Refining a minibinder against a YbaB/EbfC protein

The binder covers a mostly helical surface on its target, a YbaB/EbfC DNA-binding family protein from Glycomyces. Methionines, aromatic rings and leucines line this surface, along with several charged residues and a short glycine-rich loop.

Target sequence: MFEDPEGYMRDFQGRMAAMVERASSLNEAMATASATAASPDGEVEVTVAVGGSLQELRLTPAIKQMSAQSLAEMIKAVYREAAEDAGRNATGALADVFGEDNDLVRQARARTQGED

Starting binder, with 75 residues and three helices: PTLRERVLDALERGTLGPSEITNSVAVLIVEQELEGVRELGASPELREQPRRVGLDEIRRVRERVEAADAAAASS

Predicted starting complex, target first:
Amino acid sequence: MFEDPEGYMRDFQGRMAAMVERASSLNEAMATASATAASPDGEVEVTVAVGGSLQELRLTPAIKQMSAQSLAEMIKAVYREAAEDAGRNATGALADVFGEDNDLVRQARARTQGED
Amino acid sequence: PTLRERVLDALERGTLGPSEITNSVAVLIVEQELEGVRELGASPELREQPRRVGLDEIRRVRERVEAADAAAASS
């Protein structure tokens, strides 16, 4: 039942214009988001941008006690952790722009906290 | 997988960049709004203008994002 099509369309257009403004804010917030993770003893530290770009890889002299294969696996694990943390930062940016009550925000947070 | 599922997966794993997430969110919002128009019983003719406006706004988001990315790269 479509009782006030002109009023609905005016409201629809207003919501769409607001979306463009919010999209700019979201893009800026996500473009500055990154996350850093480290191995348990600090041998490897990785910084990853939202989207997976490797921004920093830091290694300490402690890696000399590791085989090349063990180090490679550690780097991959720390990278994965940092990338997941960057994704959580991206979800935070989405929440900052659209609110914690937004369905996408709630669903994104539920996925990172596990499901019942 | 649906676009929503791809976006949720990307947020969880950090695999989509800021511009891709922003553009995808805009599409998801427009899709939800257009479903609301159908649920109100709008005829196909009455649904065409909201659809056109929604597509235009997705384009404007893409343009805004591209402009912002270009400005950041040059500063």

All structures and binding effects described here are predicted by computation rather than measured in a laboratory. Each step makes edits to the best binder so far, called the template, and is compared with it.

Step 1 is G14D+V61W. Binder G14 forms backbone hydrogen bonds with target G51 and G52, while V61 rests against target V20 and A23. The modelled interface deteriorates sharply. No reliable binding arrangement emerges, perhaps because the loop needs glycine or the tryptophan is too large.

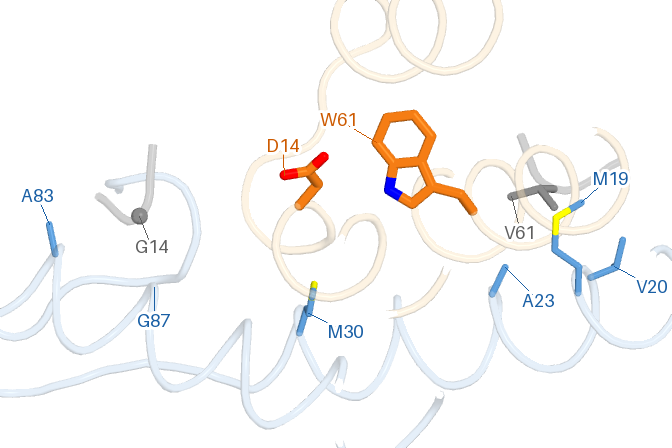
G14D+V61W laid onto the template's pose near target V20, A23, A83 and G87, with old side chains gray, new ones orange and target residues blue. Each close-up shows one of several predicted models, with close polar atoms joined by dashes; the discussion ignores those that don't recur across predictions.

Step 2 is Q49R+P50A, in the third helix. Both original residues touch target M9, and the proline also meets target F12. The pair is expected to enhance affinity and enters the template. Those contacts persist, R49 adds a salt bridge to target E6, and binder V37 and L46 gain packing. Charge pairing or a more relaxed helix could be responsible.

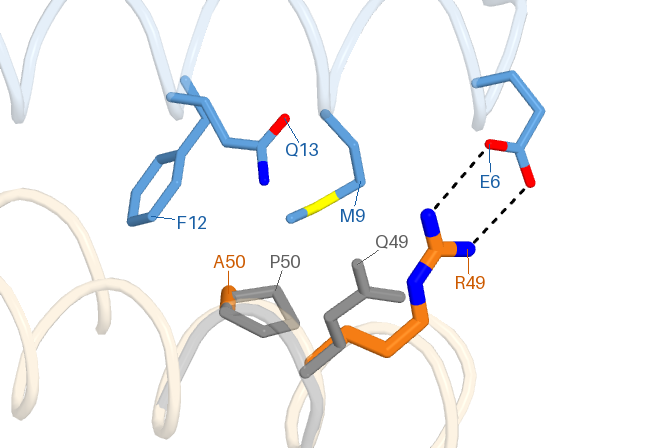
Q49R+P50A beside target E6, M9, F12 and Q13.

Step 3, G14D+L34P, replaces the glycine bonded to the target loop and a leucine that grazes target F12. The variant is far inferior by the score. It cannot be placed with confidence. Proline may disrupt the second helix, although G14D is common to both setbacks.

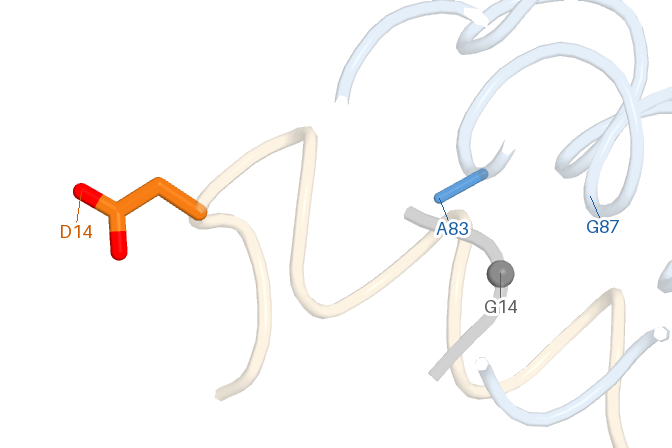
G14D laid onto the template's pose near target A83 and G87.

Step 4 is L16A+L40A. The backbone of binder L16 bonds to target G51, and L40 lies against target Y8. The modelled interface improves, and both edits are kept. A16 retains the bond, which needs no long side chain, while A40 contacts target F2. The smaller residues may let the surfaces settle together.

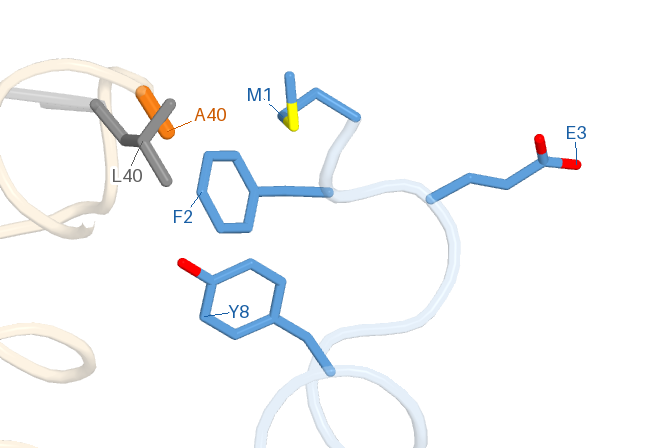
L40A near target F2 and Y8.

Step 5 is A26S+R64E. Binder A26 touches target M19, while R64 contacts target V20, pairs with target E21 and hydrogen-bonds to target S24. Predicted affinity is about unchanged, so the template stays. S26 has no stable partner and E64 loses the salt bridge, suggesting that these contacts are dispensable.

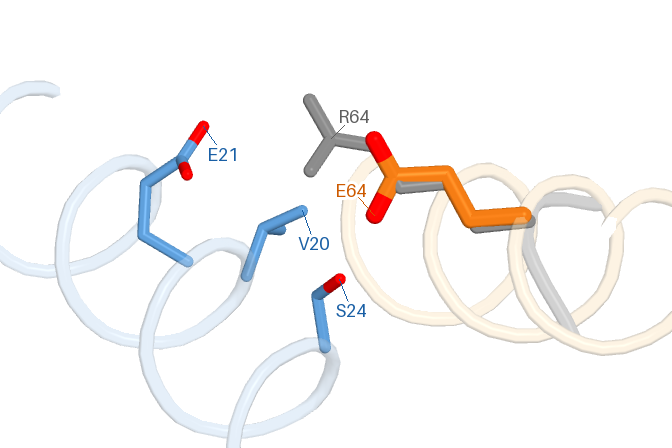
R64E beside target V20, E21 and S24.

Step 6, I21K+L46K, changes an isoleucine lying on target M30 and a leucine lying on target F2 and M9. It is expected to reduce affinity greatly. The model finds no dependable complex, plausibly because burying charge in either nonpolar patch is costly.

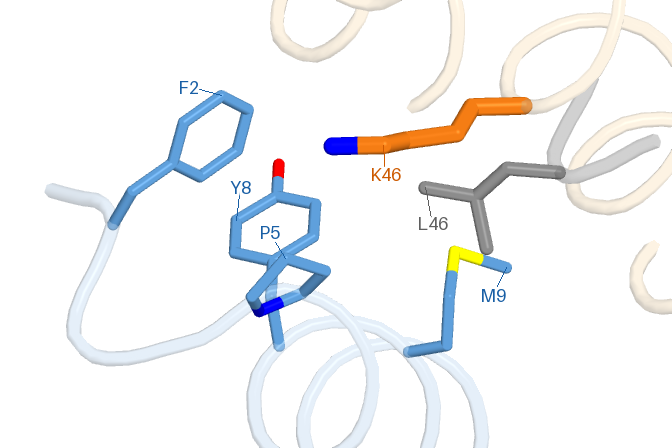
L46K among target F2, P5, Y8 and M9.

Step 7 is L11Y+R64K. Binder L11 sits on target A90, and R64 engages target V20, E21 and S24. The result is much inferior by the score. Yet Y11 adds hydrogen bonds to target A90 and T91, and K64 keeps the salt bridge. Since position 64 tolerates a charge reversal in step 5, crowding by tyrosine is the likelier cause.

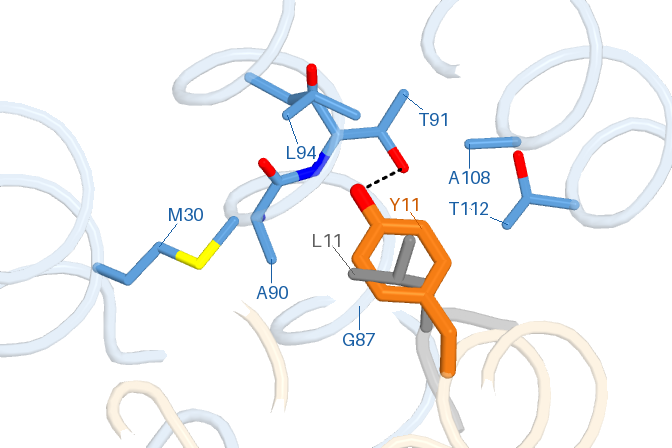
L11Y near target A90, T91 and A108.

Step 8 is T15D+D56R. Binder T15 only brushes target G51, and D56 has no consistent partner. This variant is superior by the score and becomes the template. D15 still brushes the glycine, and R56 just reaches target Q13. Such faint contacts do not explain the gain.

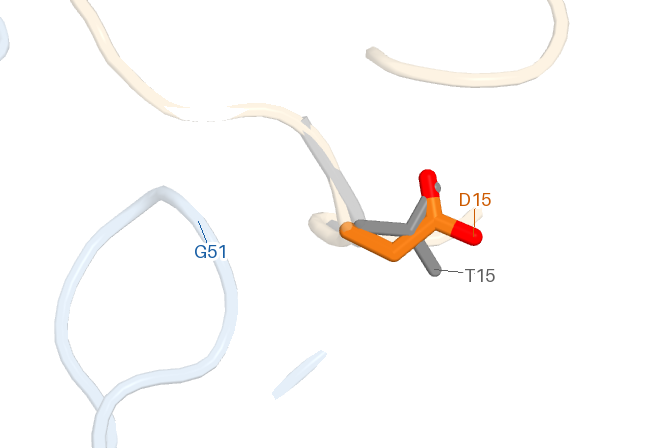
T15D beside target G51.

Step 9 is P18A+T22I, early in the second helix. The proline nestles against target M30, A31 and V50, and the threonine against target A23 and N27. The modelled interface deteriorates severely. A18 keeps only the methionine contact, and although I22 adds target L26, binder S19 and V65 lose hold of target N27. The bulkier isoleucine may displace the helix.

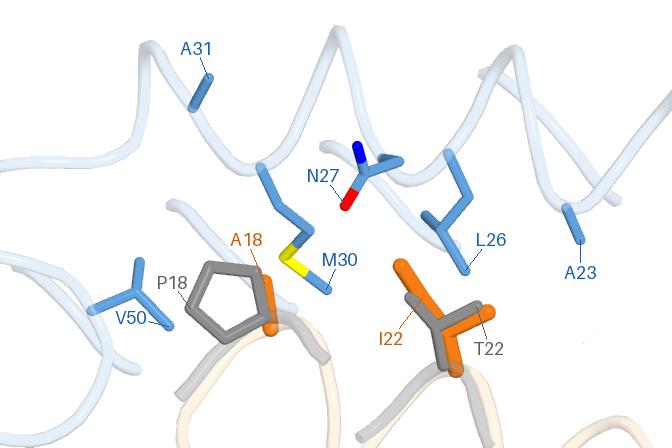
P18A+T22I facing target A23, L26, N27, M30, A31 and V50.

Step 10 is L34W+E57W. Binder L34 skims target F12, and E57 lies along target M16 and V20. The pair is expected to reduce affinity. W34 remains marginal, while W57 adds target A17. The contacts give no clear cause, though the large rings may fit poorly.

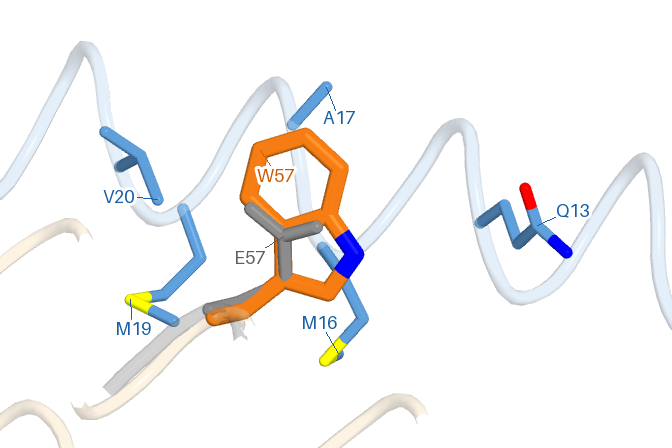
E57W near target M16, A17 and V20.

Step 11, V7W+R64Y, replaces a valine touching target L104 and the arginine paired with target E21. The design is inferior by the score. W7 reaches target L94 and Y64 bonds to target E28, but binder L8 and L11 lose existing contacts and binder E12 loses its salt bridge to target R111. Added bulk may shift the first helix.

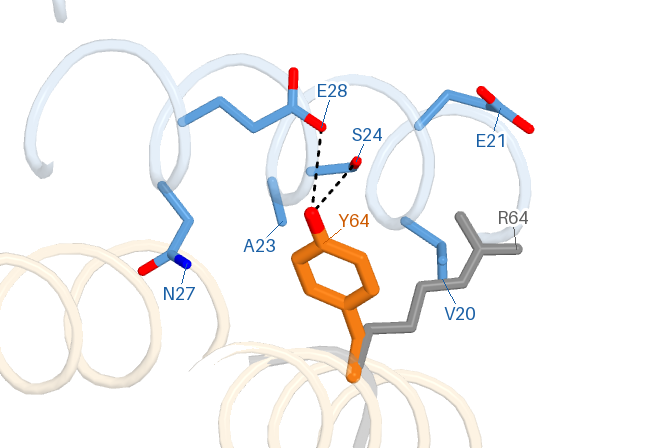
R64Y beside target E21, S24, N27 and E28.

Step 12 is L28F+V37I. Binder L28 meets target L104, and V37 meets target Y8 and F12. The modelled interface deteriorates. F28 gains no partner, I37 trades target F12 for target F2, and binder A50 loses target M9. These sites may need a particular shape as well as nonpolar character.

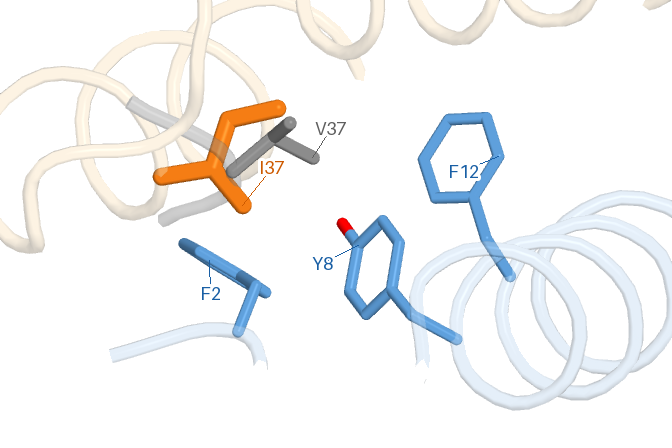
V37I among target F2, Y8 and F12.

Step 13 is I29L+A40Y. The isoleucine contacts target M19 and F98, and the alanine contacts target F2. These edits are expected to reduce affinity. L29 keeps both partners and Y40 adds target Y8, so lost contacts are not the explanation. A preference for a small residue at position 40 would agree with step 4.

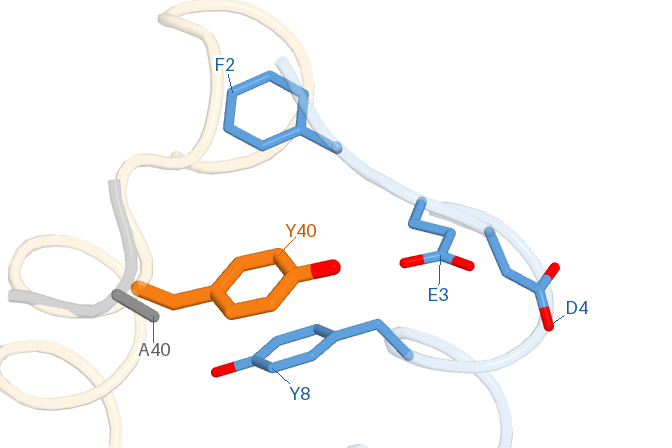
A40Y near target F2 and Y8.

Step 14, D15T+E57A, changes the aspartate grazing target G51 and the glutamate lying on target M16 and V20. The variant is roughly level by the score and is not kept. T15 stays peripheral, and A57 holds only the methionine. Neither acidic group appears essential.

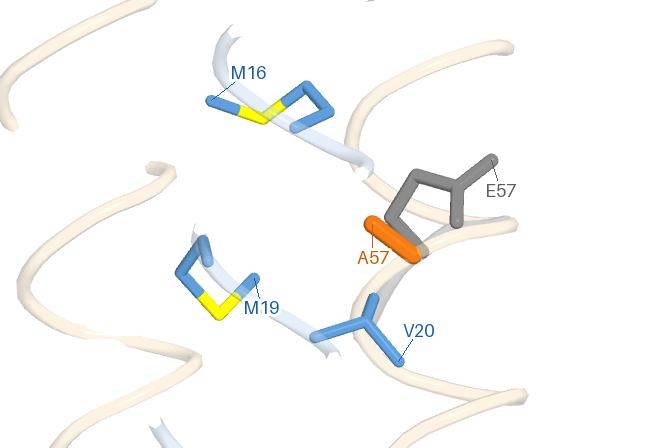
E57A beside target M16, M19 and V20.

Step 15 is T22I+L46E. Binder T22 touches target A23 and N27, while L46 fits against target F2, P5 and M9. A large reduction in affinity is expected. E46 makes little contact, binder R49 loses its salt bridge, and binder S19 again loses its backbone hydrogen bond to target N27. Both edits echo earlier setbacks, and either could be responsible.

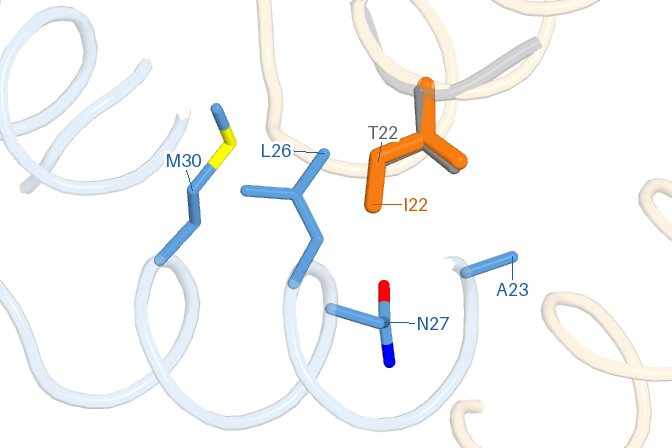
T22I facing target A23, L26, N27 and M30.

Step 16 is E33L+V65L. Binder E33 lies across target F12 and M16 and forms a salt bridge with target R15, while V65 touches target N27. The modelled interface deteriorates greatly. Both leucines preserve the packing, but the salt bridge disappears. That loss is the likely cause, although V65L may contribute.

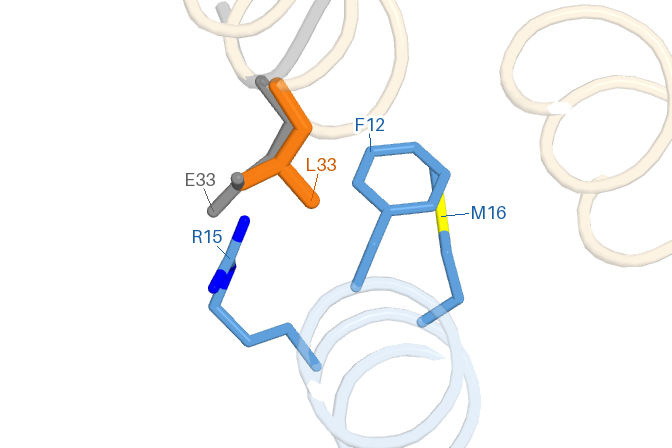
E33L beside target F12, R15 and M16.

Step 17, G14K+A50F, replaces the glycine bonded to target G51 and G52 and the alanine on target M9 and F12. The variant is inferior by the score. K14 loses the backbone bonds, again suggesting a loop shape suited to glycine. F50 spreads onto target F2 and Y8, possibly crowding binder L46 and R49, which both lose target M9.

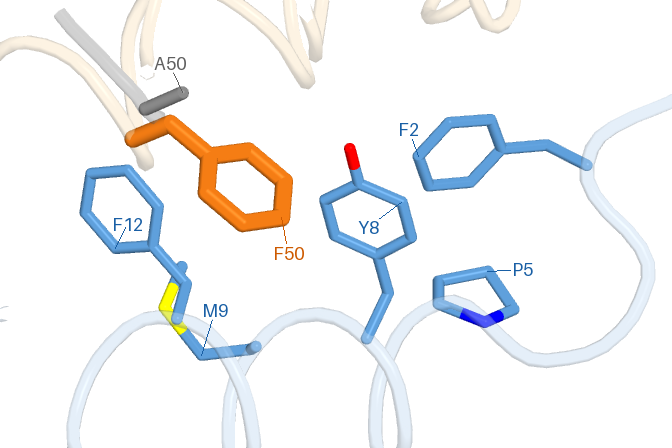
A50F among target F2, Y8, M9 and F12.

Step 18 is D9N+R64M. The original residues form salt bridges with target R111 and E21, respectively. Expected affinity holds about steady, and the template stays. N9 hydrogen-bonds to the same arginine, and M64 rests on target A23 and S24. Neutral contacts seem able to replace these two bridges.

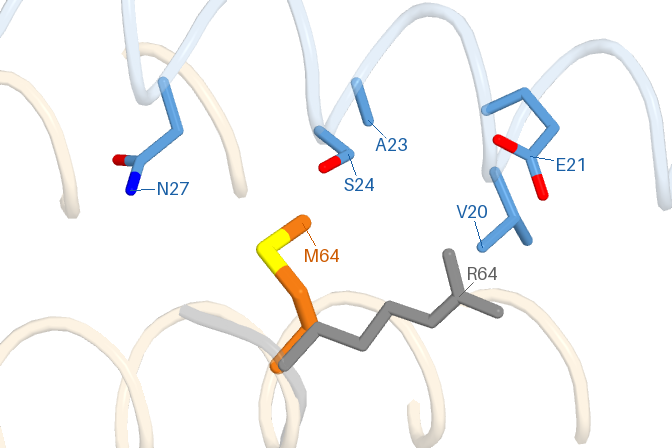
R64M near target E21, A23 and S24.

Step 19 is P18A+R49Q. Binder P18 contacts target M30, A31 and V50, while R49 engages target E6 and M9. The result is comparable by the score and is not adopted. A18 loses target V50, and Q49 loses the salt bridge. This tolerance points toward T22I in step 9 and P50A in step 2 as the influential edits, though neither is tested alone.

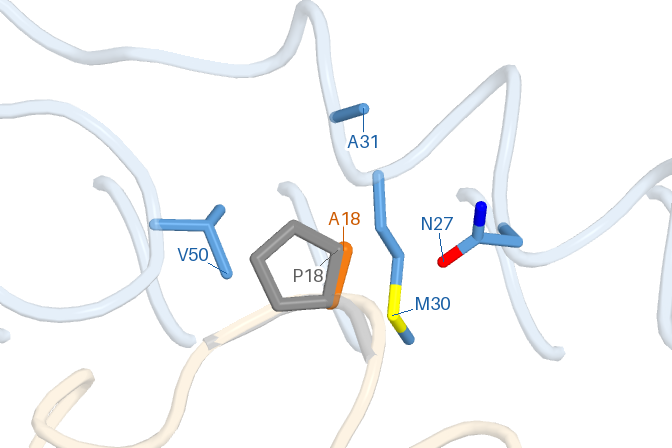
P18A beside target M30, A31 and V50.

The best design overall is the template from step 8, carrying T15D+L16A+L40A+Q49R+P50A+D56R. It is far superior to the start by the score, and its interface is predicted with confidence.

Final sequence: PTLRERVLDALERGDAGPSEITNSVAVLIVEQELEGVREAGASPELRERARRVGLREIRRVRERVEAADAAAASS

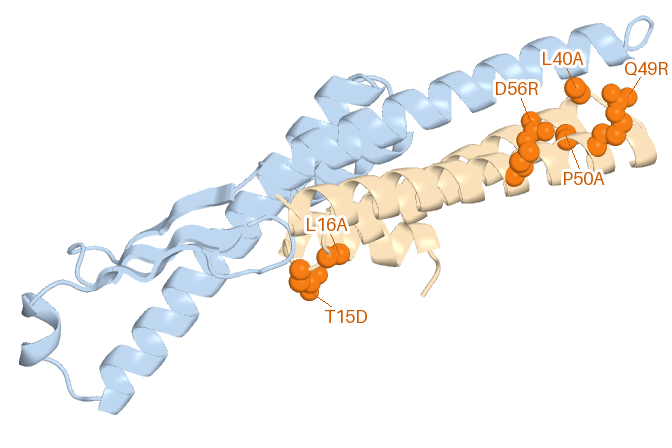
The final complex, with the target pale blue, the binder pale orange and side chains that differ from the start as orange spheres.

For this target, the predictions favor closely fitted nonpolar side chains of modest size. Binder V7, L8, L11 and L28 cover the region around target A90 and L104, while binder I21, V25 and I29 meet target M19, M30, L94 and F98. Binder V37 and L46 cover the patch around target F2, Y8, M9 and F12, with alanine favored nearby at binder positions 40 and 50. The models also favor keeping binder G14 for backbone bonding to the target loop, T22 beside target N27, and an acidic E33 opposite target R15. Binder positions 9, 15, 49 and 64 appear more permissive.

Because the edits come in pairs, these individual preferences remain inferences. The predictions argue against charge at binder positions 21 and 46, proline in the middle of the second helix, and large aromatic replacements at the interface, even when they add contacts.